The target is a phage ABA sandwich domain-containing protein from Paenibacillus. Its site is made mostly of strands and loops, and the binder is a nanobody (VHH).

Target sequence: MTLTREEIQGKKPGREMDALIAEKVLGWTDIRRVNPAVIHSFSADGNHANVGFSPVLYKHVPFPLYSTDISAAWEVVDKLRIAVTPQSIGAPEELSYMAEYENAPYVELKRVFAKTAPETICKCALLAVLNL

Starting nanobody: QVQLVESGGRLVQTGGSLRLSCAASGDTSRLNFMGWFRQAPGKEREFVAAIDLKLDSAYYADSVAGRFTISRDNAKNTVALQMNSLKPEDTAIYYCAANTNARNLFDPKYWGQGTQVTVSS

Here is the predicted structure of the unmutated complex.
Amino acid sequence: MTLTREEIQGKKPGREMDALIAEKVLGWTDIRRVNPAVIHSFSADGNHANVGFSPVLYKHVPFPLYSTDISAAWEVVDKLRIAVTPQSIGAPEELSYMAEYENAPYVELKRVFAKTAPETICKCALLAVLNL
Amino acid sequence: QVQLVESGGRLVQTGGSLRLSCAASGDTSRLNFMGWFRQAPGKEREFVAAIDLKLDSAYYADSVAGRFTISRDNAKNTVALQMNSLKPEDTAIYYCAANTNARNLFDPKYWGQGTQVTVSS
Repeated sequence: MTLTREEIQGKKPGREMDALIAEKVLGWTDIRRVNPAVIHSFSADGNHANVGFSPVLYKHVPFPLYSTDISAAWEVVDKLRIAVTPQSIGAPEELSYMAEYENAPYVELKRVFAKTAPETICKCALLAVLNL
Repeated sequence: QVQLVESGGRLVQTGGSLRLSCAASGDTSRLNFMGWFRQAPGKEREFVAAIDLKLDSAYYADSVAGRFTISRDNAKNTVALQMNSLKPEDTAIYYCAANTNARNLFDPKYWGQGTQVTVSS
């Protein structure tokens, strides 16, 4: 399935975005996504729902919450050197952060606004690695 | 130095449509964003819409998303705001605004004089 710029910009932070970041940006493999029809009675989809093969740990573990946890999102910033700019206090809540990526001549400027820094970082990263 | 001149504000009925234009002149090559803010009587000036002049990405306040469309014509340094499904709450003075080297969409350096939009019931 081929993602579009519009699909990425409209995507909510959460499990699907985290899996895309793990796979497309950070090289995780064997990504498992919980089928919505499958219900686990133990965790809230943490360790069992969001597992992949870590290229760093060389084992299957839960991937980080890149789109909601700033510490996890910073791994993405470090890898791609994404610039993150908080907007003025008076900005609309949904446009509170800007992120930018450019790697000329290979990747032209990507720029995105979103509500939180982790979300904005993740969206920018996906636009960058998919060249959208 | 950049000058911004708005046009197109007038009285319209609820449910109607209006198109505002903003022409930029002067040293426009360094503009990064152009957009629209509005100020209703007794209220603070608020963001309406903006367009990224390098990427053609458009951004909207939630209150106007889906009803307003911002667009531009690079050859004429003109930005337009198409306003559909107008409501009395859209009544305001609409200001064109522009940014240069700022990475902050919501602190424009340049402002037009404003154009009045009035939406009657």

Numbering is sequential along each chain, not by an antibody scheme. The target's strands present Met98, Glu100, Arg111 and Phe113 to the nanobody's CDR loops, while the stretch from Gln87 to Leu95 meets CDR3 and the framework. All structures and binding outcomes here are computational estimates, and none has been measured.

Each candidate adds a nanobody mutation to the reference, the best design so far. Only a mutation predicted to improve on it is carried forward.

## Candidate 1: Asp52→Glu

Asp52 in CDR2 forms a salt bridge with the target's Arg111. Taken alone, the Asp52→Glu variant is predicted to bind less tightly than the reference. Glutamate still makes the bridge, so its extra methylene probably fits the available space less comfortably.

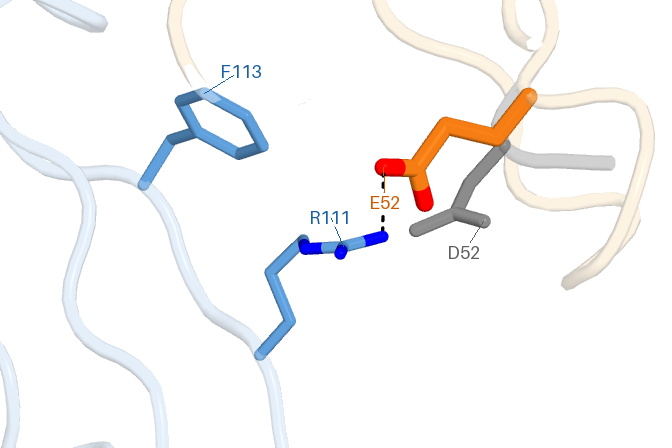
Asp52→Glu beside Arg111 and Phe113, with the old side chain in gray, the new one in orange and target residues in blue. The close-ups each come from a single predicted structure, whose polar contacts are dashed; a bond that most other predictions lack is treated as absent in the text.

## Candidate 2: Arg103→Asn

Arg103 in CDR3 lies against target Met98, pairs with Glu100 and makes a backbone hydrogen bond to Gln87. With Arg103→Asn in place, the modelled target is engaged about as well as by the reference, which stays unchanged. Asparagine trades those contacts for packing against target Thr85, and nanobody Asn104 and Leu105 lose hydrogen bonds to target Ser88 and Gln87. The contacts do not explain why this costs so little.

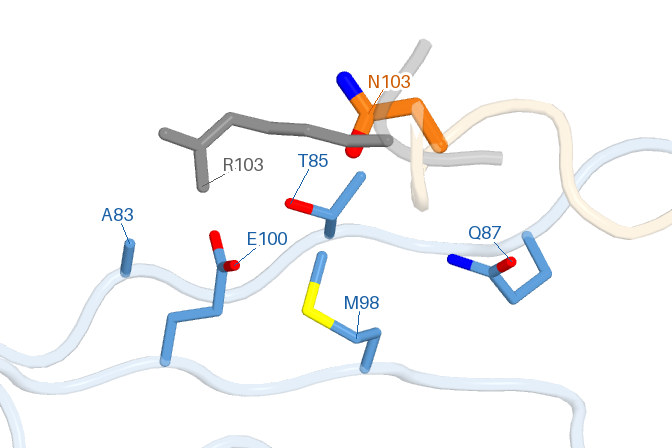
Arg103→Asn among target Ala83, Thr85, Gln87, Met98 and Glu100.

## Candidate 3: Ser57→Asp

Ser57 in CDR2 only grazes the target's Arg5. If the binder acquires Ser57→Asp, the complex is expected to be more stable, and this candidate becomes the reference. Aspartate forms a salt bridge with Arg5. That pairing apparently outweighs two lost framework contacts, Phe47 with target Leu95 and the backbone hydrogen bond from Asp62 to target Glu94.

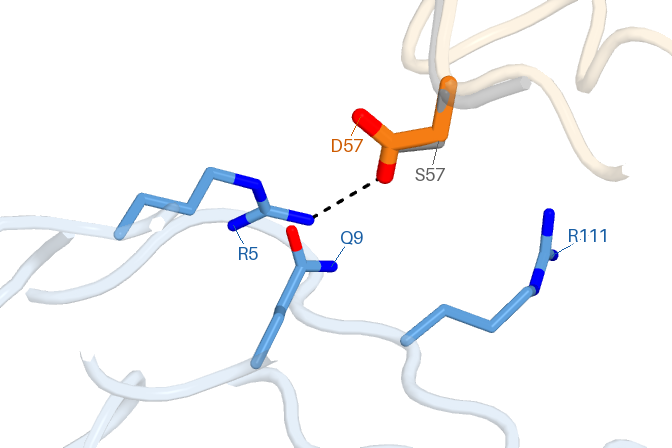
Ser57→Asp with target Arg5, Gln9 and Arg111.

## Candidate 4: Tyr59→Gly

Tyr59 in CDR2 rests against target Leu95 and Phe113. Per the model, binding after Tyr59→Gly moves sharply downward from the reference. Glycine holds no lasting contact, and nanobody Asn104 loses its hydrogen bonds to target Ser88. Removing the ring likely uncovers a hydrophobic patch, a loss that new packing by nanobody Phe47, Asp62 and Phe106 cannot repay.

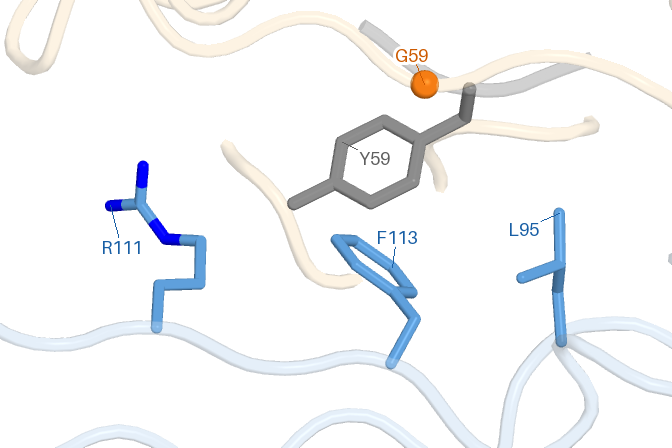
Tyr59→Gly with target Leu95, Arg111 and Phe113.

## Candidate 5: Phe106→Tyr

Phe106 in CDR3 nestles among target Gln87, Ala91, Pro92 and Leu95. Taken alone, the Phe106→Tyr variant is computed to bind less tightly than the reference. Tyrosine keeps only Ala91 and Pro92, although nanobody Asp62 gains contact with target Glu94. The added hydroxyl probably shifts the ring within a largely nonpolar niche.

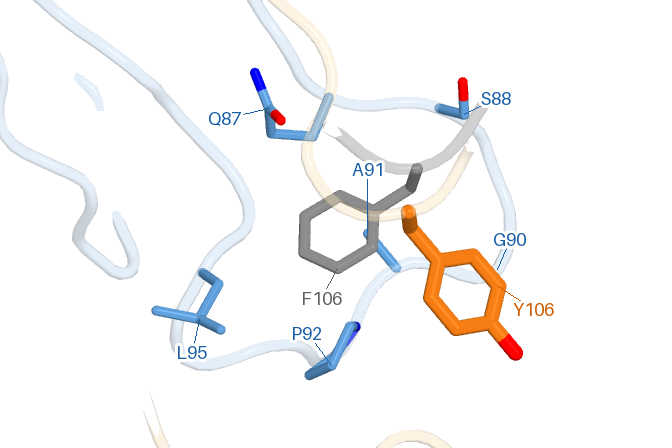
Phe106→Tyr beside target Gln87, Ala91, Pro92 and Leu95.

## Candidate 6: Leu55→Lys

Leu55 in CDR2 touches target Leu109 and Arg111. With Leu55→Lys in place, predicted engagement is far worse than with the reference. The model finds no reliable binding arrangement, so new contacts cannot be described. Plausibly, lysine both gives up hydrophobic packing and brings a positive charge too close to Arg111.

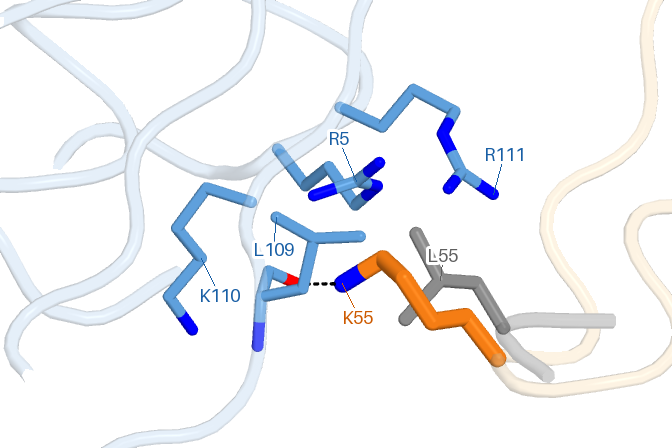
Leu55→Lys with target Arg5, Leu109, Lys110 and Arg111.

## Candidate 7: Asp52→Tyr

Asp52 still pairs with the target's Arg111. Assuming the binder acquires Asp52→Tyr, the modelled complex is less stable. Tyrosine lies against Arg111 without balancing its charge. Nanobody Phe33 loses its packing and Asp57 its salt bridge, while Phe47 and Asp62 regain contacts. The bulky ring seems to disturb its neighbours as well as remove a charge pair.

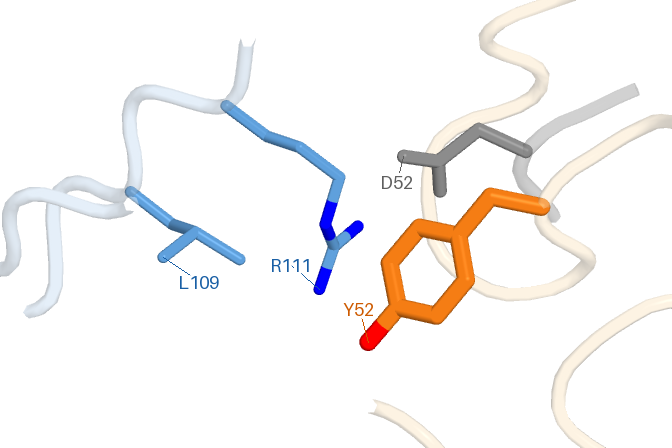
Asp52→Tyr next to target Leu109 and Arg111.

## Candidate 8: Phe33→Tyr

Phe33 in CDR1 sits against target Arg111 and Phe113. Per the model, binding after Phe33→Tyr moves upward, so the mutation joins Ser57→Asp in the reference. Tyrosine keeps only the Phe113 contact, but framework Phe47 regains target Leu95 and Asp62 recovers its backbone hydrogen bond to target Glu94. The hydroxyl has no evident partner, so the benefit may come from a subtle reseating of the nanobody.

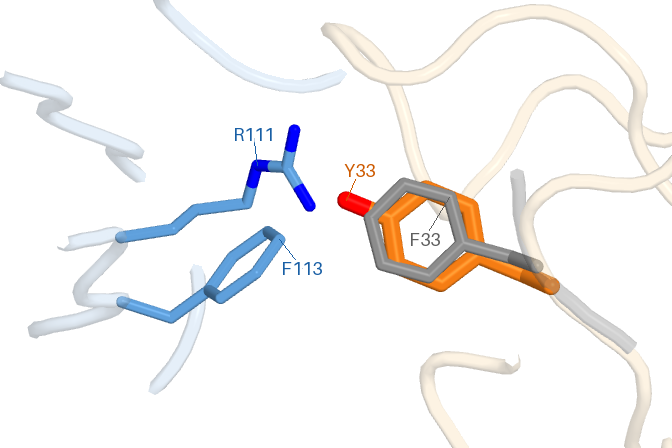
Phe33→Tyr with target Arg111 and Phe113.

## Candidate 9: Ala102→Gln

Ala102 in CDR3 makes only glancing contact with target Met98 and Arg111. On its own, Ala102→Gln is predicted to loosen binding relative to the reference. Glutamine brushes the same residues just as lightly, so the contacts offer no explanation. A longer polar side chain may be costly to accommodate when it gains no partner.

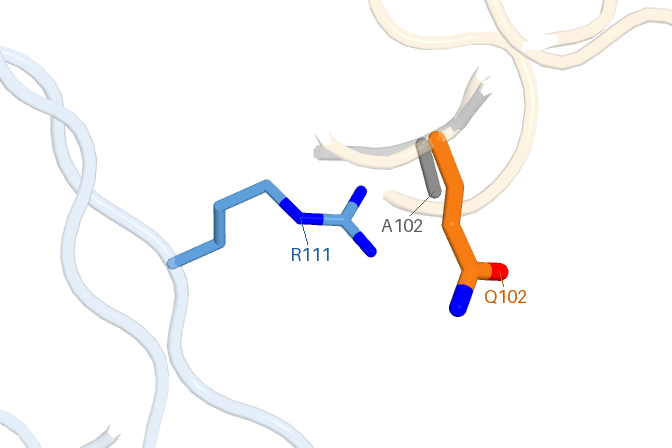
Ala102→Gln near target Arg111.

## Candidate 10: Arg103→Ile

In the current reference, Arg103 contacts target Thr85 and Met98 and makes a backbone hydrogen bond to Gln87. With Arg103→Ile in place, the target is expected to be engaged far less well. Isoleucine retains Thr85 and the hydrogen bond but loses Met98. Since asparagine also loses Met98 in an earlier background at no clear cost, the trouble may be isoleucine's β-branched, nonpolar side chain.

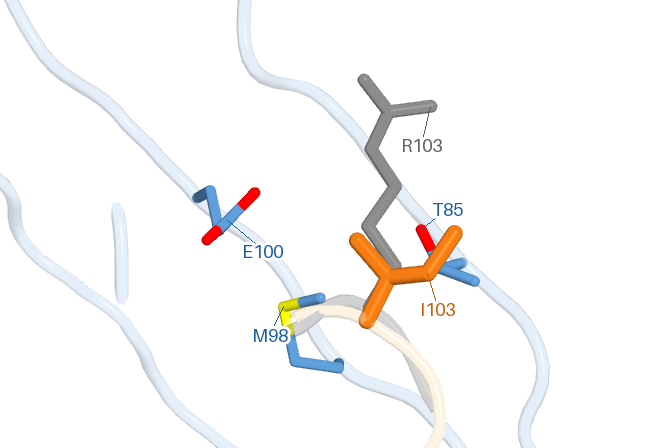
Arg103→Ile with target Thr85, Met98 and Glu100.

## Candidate 11: Asp57→Ala

Asp57 holds the salt bridge to target Arg5. If the binder takes on Asp57→Ala, the complex is predicted to be less stable. Alanine makes no persistent contact and nothing else changes at the interface, which supports the charge pair as the source of aspartate's advantage.

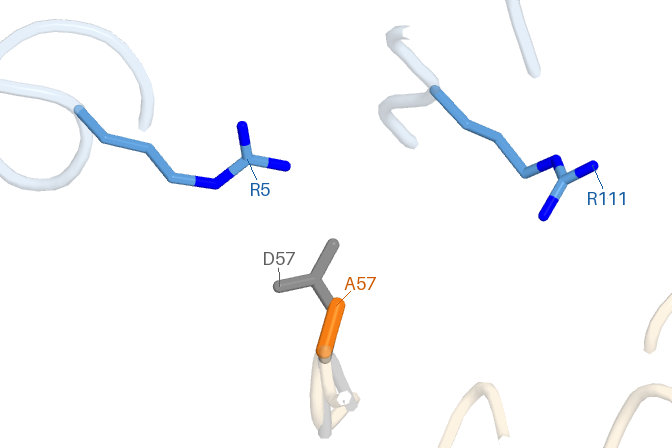
Asp57→Ala with target Arg5 and Arg111.

## Candidate 12: Leu55→Asn

Leu55 now leans on target Leu109 alone. Computed binding after Leu55→Asn falls below that of the reference. Asparagine leaves Leu109 and merely skims target Arg5 and Arg111, and nanobody Asp62 loses its backbone hydrogen bond to target Glu94. Together with the lysine result, this suggests that the position needs a hydrophobic side chain.

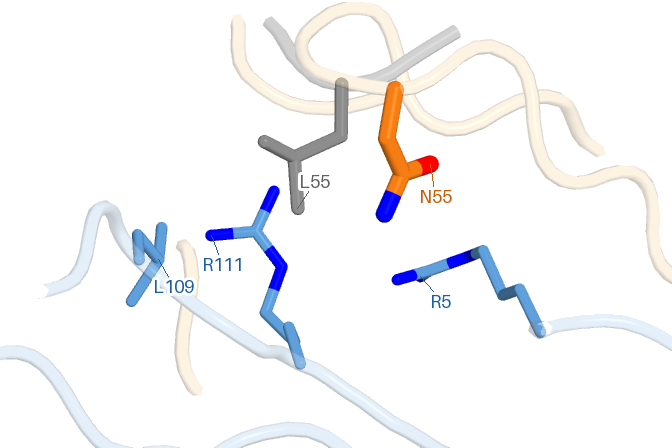
Leu55→Asn among target Arg5, Leu109 and Arg111.

## Candidate 13: Asp57→Tyr

This mutation puts an aromatic ring in place of the aspartate paired with target Arg5. Taken alone, the Asp57→Tyr variant is expected to bind less tightly than the reference. Tyrosine lies along Arg5, while nanobody Tyr59 loses touch with target Leu95. Packing against this arginine appears to be a poor substitute for complementing its charge.

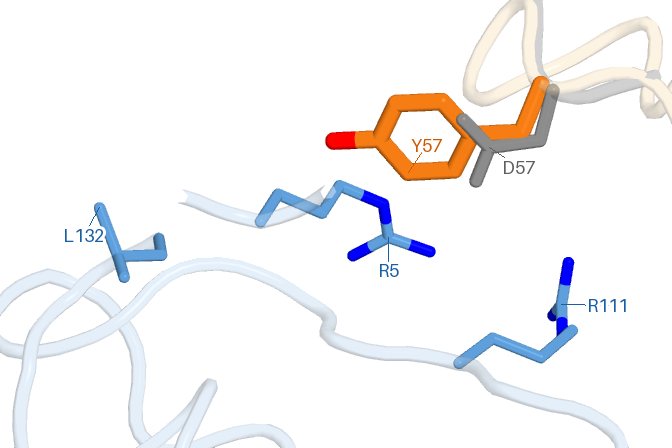
Asp57→Tyr with target Arg5, Arg111 and Leu132.

## Candidate 14: Leu105→Val

Leu105 in CDR3 presses against target Phe113 and makes a backbone hydrogen bond to Gln87. With Leu105→Val in place, modelled engagement is much worse than with the reference. Valine still reaches Phe113, now joined by nanobody Phe106, but the Gln87 bond disappears, as do the bonds from nanobody Asn104 to target Ser88. The shorter, β-branched residue probably pulls this part of CDR3 out of alignment.

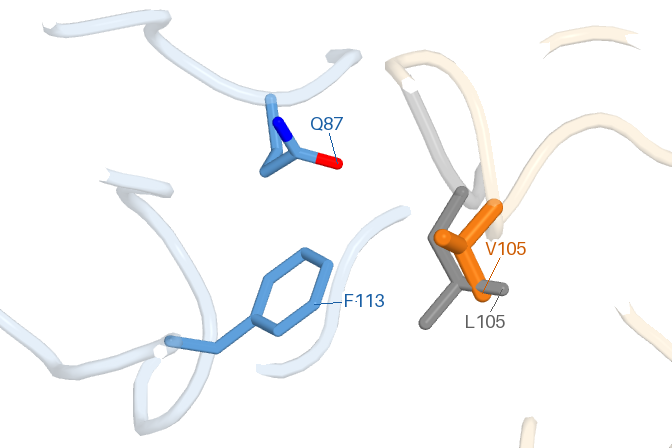
Leu105→Val beside target Gln87 and Phe113.

## Candidate 15: Phe106→Tyr

This mutation recurs on a reference that now carries Tyr33, with Phe106 still touching target Gln87, Ala91, Pro92 and Leu95. Assuming the binder acquires Phe106→Tyr here, the computed complex is less stable. Tyrosine shifts onto target Ser88, Gly90 and Ala91 and gains a backbone hydrogen bond to Ser88. Both tyrosine candidates give up Gln87 and Leu95, suggesting that this packing is worth more than the new bond.

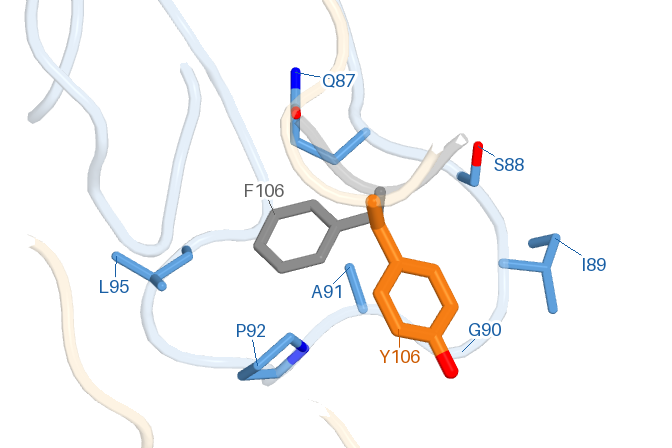
Phe106→Tyr along target Gln87 through Pro92, with Leu95.

## Candidate 16: Asn99→Thr

Asn99 in CDR3 has no sustained contact with the target. Per the model, binding after Asn99→Thr moves upward, and the mutation is added to the reference. Threonine has no such contact either, so the interface does not account for the gain. It might help support the bound shape of CDR3.

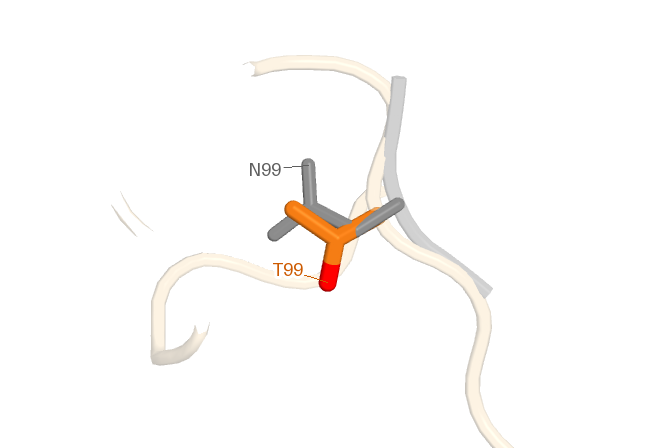
Asn99→Thr, with no target residue close enough to be drawn.

## Candidate 17: Tyr33→Asp

Tyr33 sets its ring against target Phe113. By itself, Tyr33→Asp is predicted to make binding far weaker than that of the reference. Aspartate gains a salt bridge to target Arg111 but abandons Phe113, and nanobody Arg103 and Asn104 lose their hydrogen bonds to target Gln87 and Ser88. The ring likely both covers Phe113 and braces CDR3, which another charge pair cannot do.

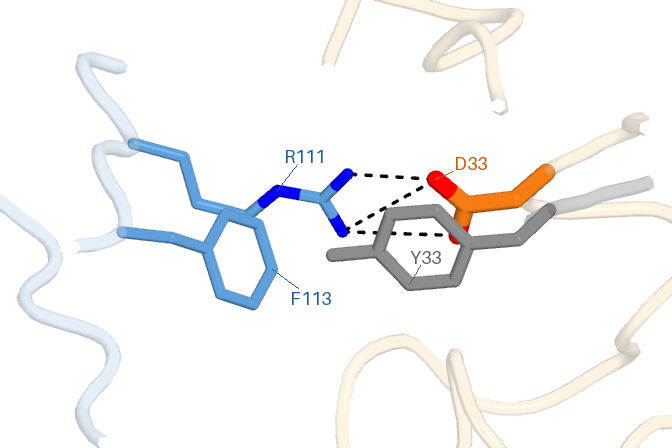
Tyr33→Asp with target Arg111 and Phe113.

## Candidate 18: Thr28→Ile

Thr28 in CDR1 makes no regular contact with the target. With Thr28→Ile in place, the target is predicted to be engaged about as well as by the reference, so threonine stays. Isoleucine also finds no partner, and the position is probably too far from the site to matter much.

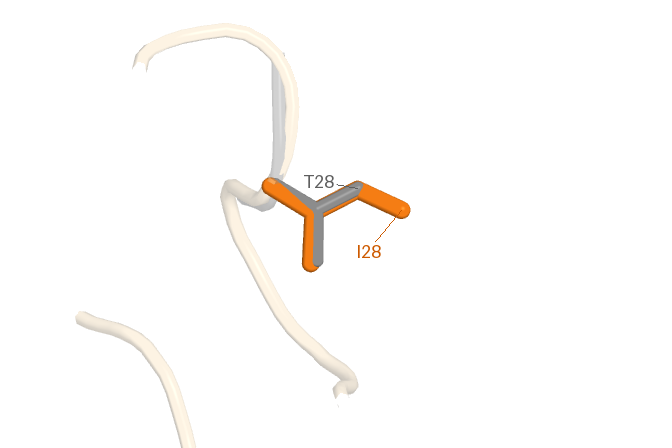
Thr28→Ile, with no target residue near enough to appear.

## The resulting design

The best design carries Phe33→Tyr + Ser57→Asp + Asn99→Thr. It is predicted to bind far better than the starting nanobody, and its interface is modelled with confidence.

Final nanobody: QVQLVESGGRLVQTGGSLRLSCAASGDTSRLNYMGWFRQAPGKEREFVAAIDLKLDDAYYADSVAGRFTISRDNAKNTVALQMNSLKPEDTAIYYCAATTNARNLFDPKYWGQGTQVTVSS

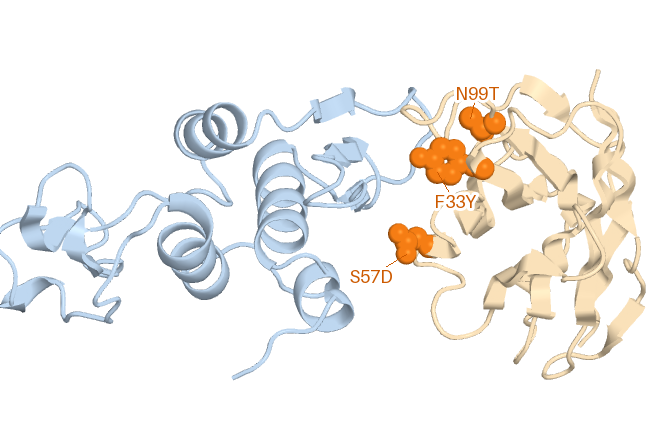
The whole final complex, with the target in pale blue, the nanobody in pale orange and the side chains that differ from the start as orange spheres.

## What the target wants from a binder

The predictions favor hydrophobic cover for target Phe113 and the nearby Pro92 and Leu95. On the nanobody, that means an aromatic residue at 33, preferably tyrosine, together with Tyr59, Leu105 and Phe106, with framework Phe47 alongside. Leucine at 55 suits target Leu109.

Around this patch, they favor aspartate at nanobody positions 52 and 57, facing target Arg111 and Arg5 respectively. They also generally favor a CDR3 whose residues 103 to 105 hydrogen-bond to target Gln87 and Ser88, although asparagine does about as well as arginine at 103 while giving up such bonds. Threonine is preferred to asparagine at 99, apparently for indirect reasons.

The predictions argue against removing the rings at 33 or 59, placing a polar or positive residue at 55, enlarging 52 or 102, dropping the charge at 57, introducing β-branching at 103 or 105, and adding a hydroxyl at 106. In these models, a new salt bridge or hydrogen bond does not pay when it comes at the expense of the aromatic packing at 33 or 106.